Designing a minibinder for a probable bacterial nicotinate-nucleotide adenylyltransferase

The binder covers a strand near the N-terminus of its target, a probable bacterial nicotinate-nucleotide adenylyltransferase, along with neighbouring helices and loops. The 63-residue starting design pairs its second strand with that target strand, while its first helix and first strand lie against the surrounding surface. All structures and binding outcomes here are computed by a model, and none comes from an experiment.

Target sequence: MTEETKTRKEFNLLPSQKEELATKNSDNLKIGIFGGTFNPVHFGHLRTAEEVHEKLGLNLVLFVPASRPPHKNSSRIVPFIHRWKMLELALADNSHFTLSDIENRRPGKSYSIDTLRHLRKIYPKPNSLYFLLGIDAFQEITTWKDYKKLFELTSFVILARPGYNIRGTYDLLRSKISGYYEYDEENNLFSHPSLEAVHFCQVTLLDISSTRIRKLVSGGQSIRYLVPDSVKEYIEKTHIYQG

Starting binder: SEEEIERELEEAVEKAKEKLNKKLDETLERKRREGDDDPDEILEFSESFTVGGEKYLLFLTYS

Each variant makes replacements in the template, the best binder so far, and is compared with it.

1. What follows from Lys55Ser+Phe59Tyr, both in the second strand?

Prediction: The variant is less likely to bind. The model cannot place it reliably, so its contacts are unknown. In the template, Lys55 touches target Ser16, and Phe59 sits among target Leu14, Phe80, Ile81 and Trp84. A hydroxyl may suit that hydrophobic patch poorly, though either replacement could be responsible.

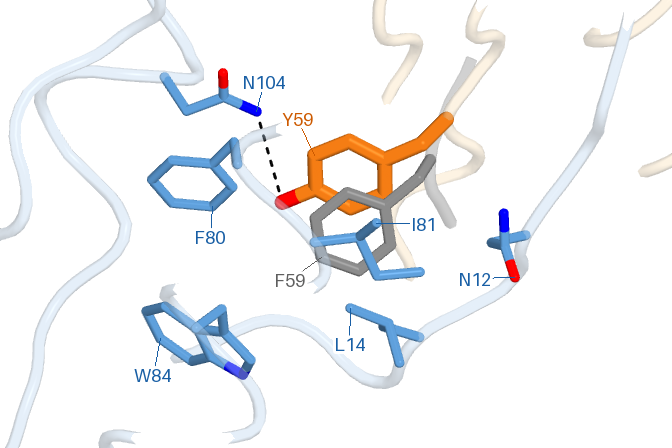
Phe59Tyr, with the old side chain gray, the new one orange, and target residues including Leu14, Phe80 and Trp84 blue. These views use one predicted model apiece and draw its polar contacts as dashes; the discussion ignores those that don't recur across predictions.

2. How does Tyr56Glu+Leu60Lys fare on the same strand?

Prediction: Binding becomes less likely, with no dependable arrangement of the complex. Template Tyr56 rests on target Leu13 and Pro15, and binder Leu60 on target Lys9 and Phe11. Charged groups probably match these largely nonpolar contacts badly.

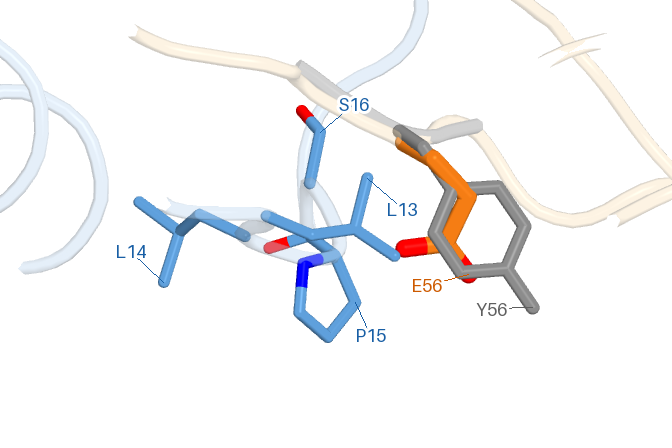
Tyr56Glu, overlaid on the template's pose, near target Leu13 and Pro15.

3. What does Glu47Asp+Glu54Gln, one replacement in each strand, do?

Prediction: This variant is more likely to bind and becomes the template. Glu54 has no stable partner, whereas Gln54 touches target Pro15 and hydrogen-bonds to the backbone of target Ser16. Binder position 47 only grazes target Asp101 and Arg105 either way. Binder Lys55 gains salt bridges to target Glu20 and Asp101, although binder Ser46 and Phe59 lose contact with target Asp101 and Trp84, respectively. The new amide plausibly helps, but is not tested alone.

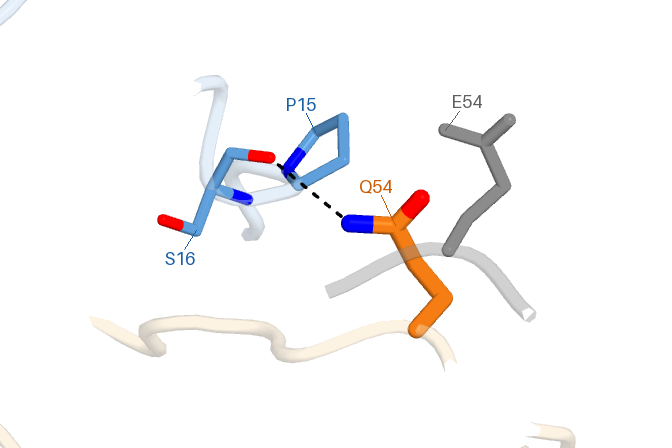
Glu54Gln beside target Pro15 and Ser16.

4. What about Glu44Lys+Ser63Pro, in the first strand and at the C-terminus?

Prediction: Binding is far less likely, and the binder's placement is uncertain. Template Glu44 touches target Pro79 and hydrogen-bonds to the backbone of target Phe80, while binder Ser63 pairs backbones with target Arg8. Lysine's side chain cannot accept a hydrogen bond and proline lacks a backbone NH, so both links may suffer.

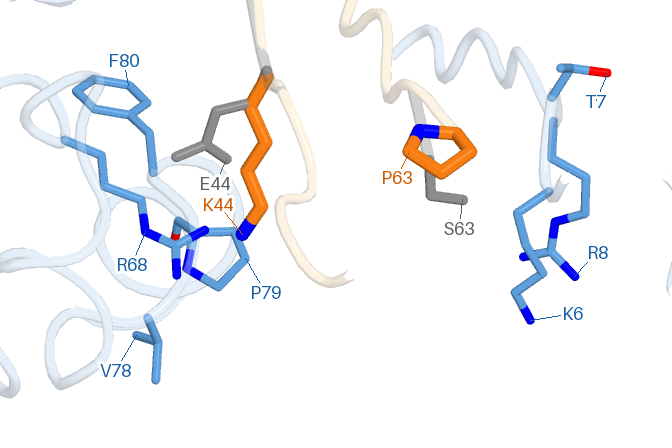
Glu44Lys+Ser63Pro, overlaid on the template's pose, with target Arg8, Pro79 and Phe80.

5. Does Tyr56Ile in the second strand help or hurt?

Prediction: It leaves the design less likely to bind. Isoleucine keeps tyrosine's contact with target Leu13 but misses target Pro15, suggesting that reach matters as well as hydrophobicity. Binder Phe49 also leaves target Leu13, and new contacts from binder Asp38 and Glu41 to target His71 apparently do not compensate.

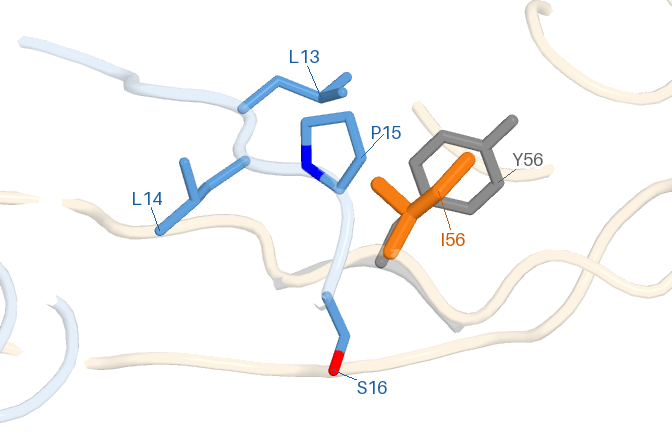
Tyr56Ile with target Leu13 and Pro15.

6. How does the model respond to Leu20Phe+Tyr56Arg?

Prediction: It finds binding much less likely and settles on no clear pose. Leu20, in the binder's helix, lies against target Phe11, where a ring could cause crowding. Arginine brings charge to the position covering target Leu13 and Pro15. The two effects cannot be separated.

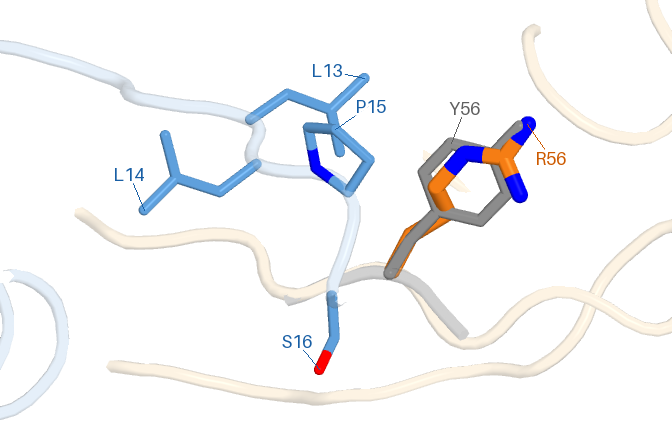
Tyr56Arg near target Leu13 and Pro15.

7. What comes of Lys55Tyr+Leu57Val in the second strand?

Prediction: Binding is more likely, making this the new template. Tyr55 gives up lysine's salt bridges and lies along target Ser16, Lys18 and Glu19. Val57 loses leucine's contact with target Ser16 but still touches target Trp84 and Asp101. Both keep their backbone pairing, and binder Ser46 regains hydrogen bonds to target Asp101 and Asn104. The broad ring and valine's preference for strands may each contribute.

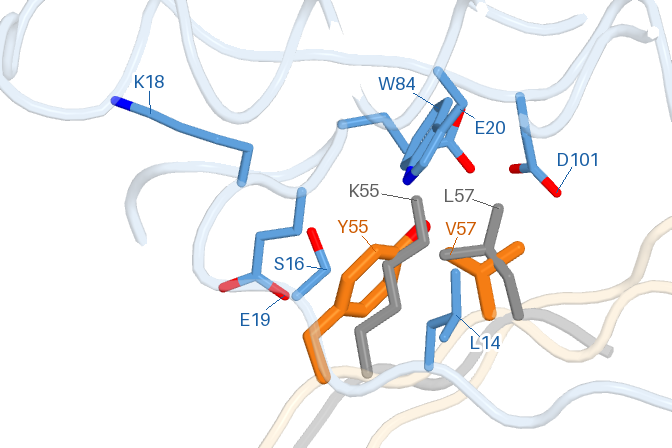
Lys55Tyr+Leu57Val with target Ser16, Lys18, Glu19 and Trp84.

8. Where does Tyr56Ser leave the design?

Prediction: It is far less likely to bind, and has no trustworthy pose. Serine is probably too small and polar to cover target Leu13 and Pro15 as tyrosine does.

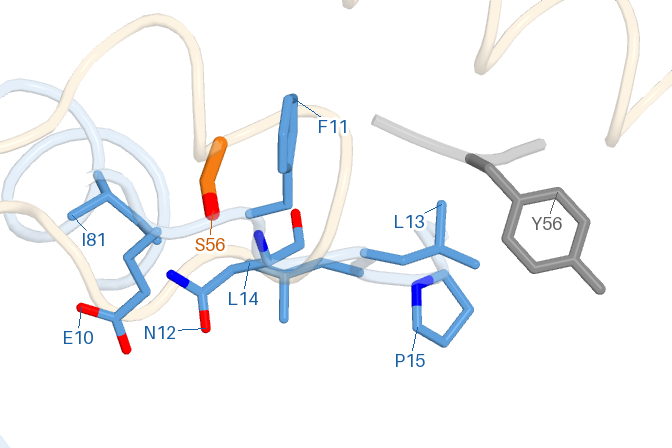
Tyr56Ser, overlaid on the template's pose, beside target Leu13 and Pro15.

9. What is the effect of Glu41Arg+Tyr55Ala?

Prediction: The chance of binding falls. In a binder loop, Glu41 only brushes target Pro70, whereas Arg41 sits near the like charge of target Arg68. Ala55 keeps the backbone bond to target Ser16 but loses the ring's packing there and on target Lys18 and Glu19. Repulsion and lost surface may both count.

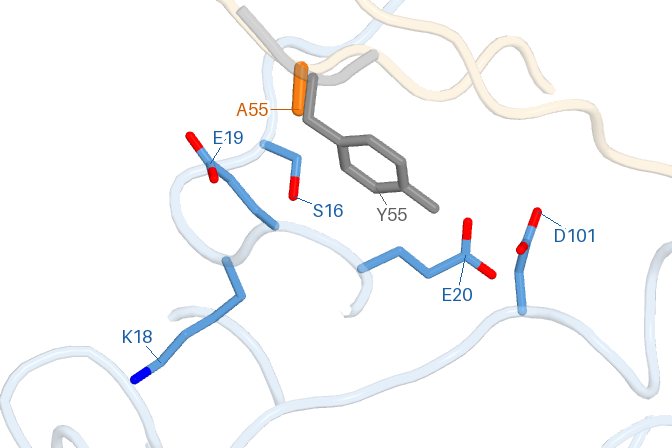
Tyr55Ala with target Ser16, Lys18 and Glu19.

10. How does Phe59Asp+Thr61Asn, in the second strand, compare?

Prediction: Binding is much less likely, and no reliable complex emerges. Aspartate puts a charge where Phe59 meets target Leu14, Phe80, Ile81 and Trp84, which is probably costly. Asparagine favors strands less than threonine and might loosen the backbone pairing with target Glu10.

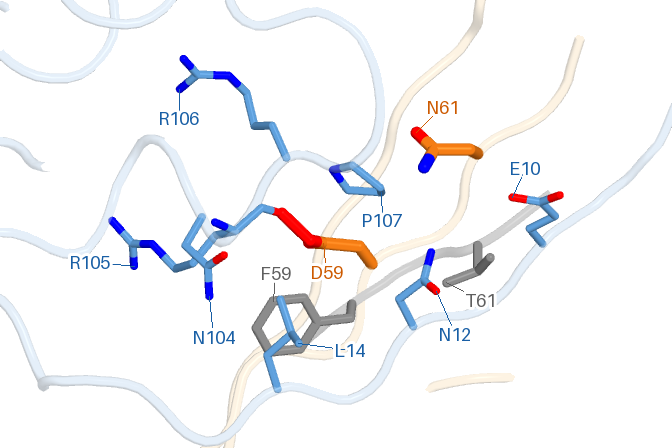
Phe59Asp+Thr61Asn with target Glu10, Asn12 and Leu14.

11. What happens with Leu20Pro in the helix?

Prediction: The likelihood of binding drops sharply, and the model is unsure where the binder sits. Proline probably distorts the helix while giving up leucine's contact with target Phe11.

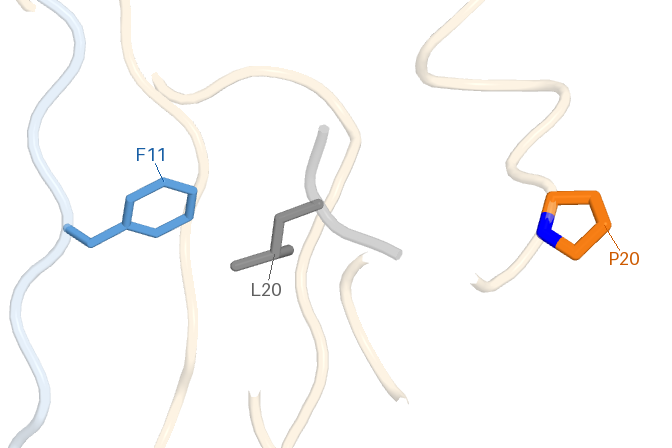
Leu20Pro, overlaid on the template's pose, beside target Phe11.

12. What does Glu44Phe+Asp47Glu do in the first strand?

Prediction: The variant is far less likely to bind and cannot be positioned with confidence. Position 47, which hardly reaches the target, merely reverts to its starting residue. The likelier cause is Phe44, whose ring cannot reproduce glutamate's hydrogen bond to the backbone of target Phe80.

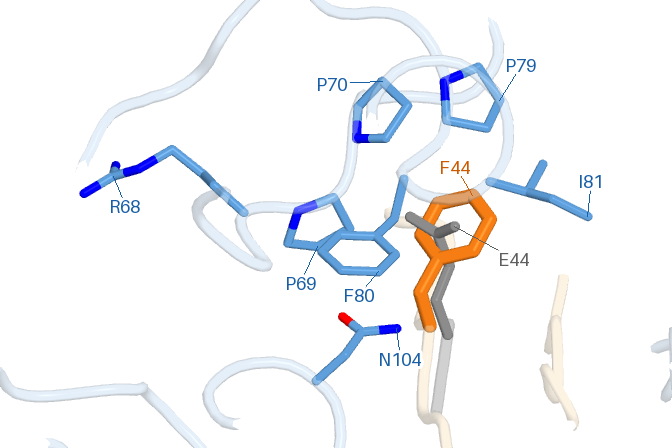
Glu44Phe near target Arg68, Pro79 and Phe80.

13. And Glu44Arg on its own?

Prediction: Binding is much less likely, with the pose unresolved. Arginine probably forfeits glutamate's bond to target Phe80, and nearby target Arg68 may repel it.

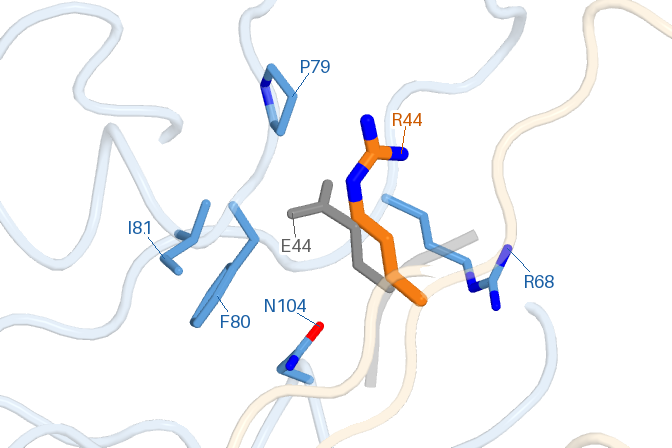
Glu44Arg with target Arg68, Pro79 and Phe80.

14. How does Lys23Met in the helix fare?

Prediction: The design is more likely to bind and takes over as the template. Lysine hydrogen-bonds to the backbone of target Arg105, whereas methionine rests against that residue. An uncharged, flexible chain may suit arginine's hydrocarbon stem while avoiding two neighbouring positive charges.

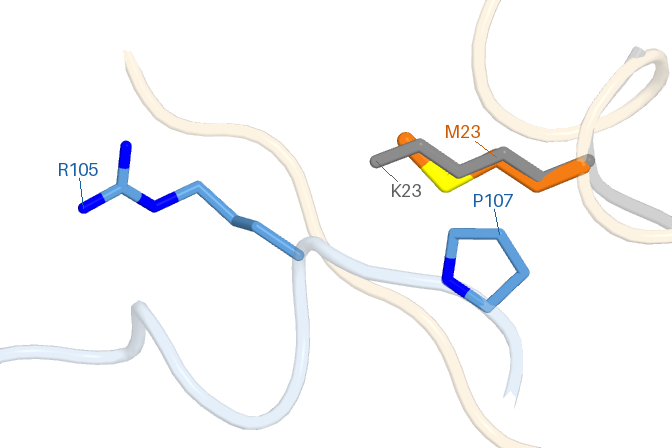
Lys23Met beside target Arg105 and Pro107.

15. What results from Glu44Val in the first strand?

Prediction: Binding becomes less likely. Valine still touches target Phe80 but loses the hydrogen bond to its backbone and the contact with target Pro79. Binder Ser46 also stops packing against target Asn104. Nonpolar contact alone seems a poor substitute for glutamate.

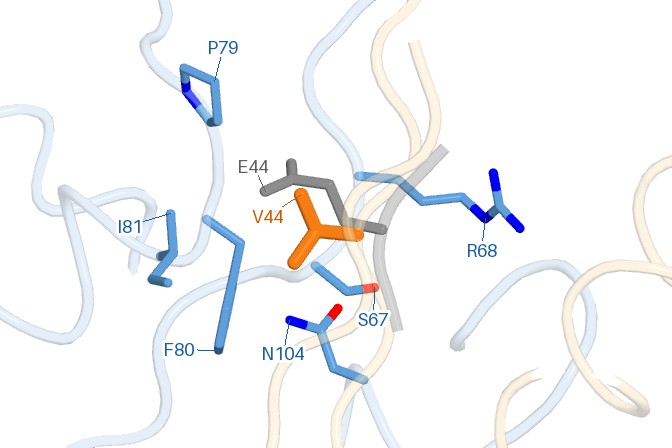
Glu44Val with target Pro79, Phe80 and Asn104.

The best design is variant 14, carrying Lys23Met+Glu47Asp+Glu54Gln+Lys55Tyr+Leu57Val. By the model, it is far more likely to bind than the starting design.

Final binder: SEEEIERELEEAVEKAKEKLNKMLDETLERKRREGDDDPDEILEFSDSFTVGGQYYVLFLTYS

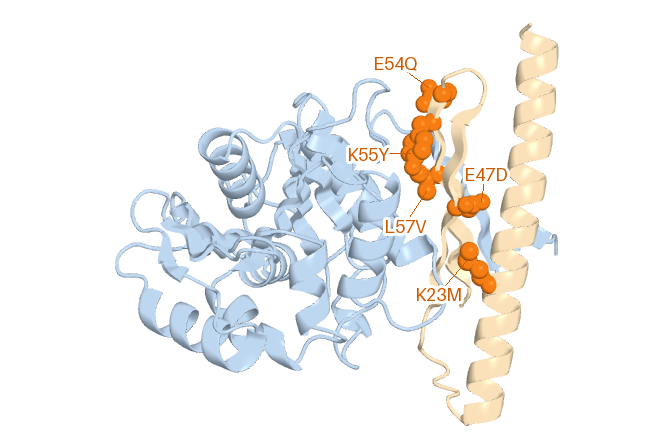
The final complex, with the target pale blue, the binder pale orange and side chains that differ from the start as orange spheres.

Against this target, the predictions favor a strand whose positions 55, 57, 59, 61 and 63 pair backbones with the target between Arg8 and Ser16. Binder Phe59 meets the hydrophobic patch around target Phe80 and Trp84, binder Tyr56 spans target Leu13 and Pro15, and binder Leu20 covers target Phe11. At binder position 44, glutamate bonds to the target backbone and outperforms every alternative tried. Methionine is favored at 23, while Gln54 with Asp47, and Tyr55 with Val57, are supported only as pairs. The predictions argue against proline in the helix, smaller side chains at 56, and positive or nonpolar ones at 44. Less certainly, since those replacements come in pairs, they also discourage charge at 56, 59 and 60.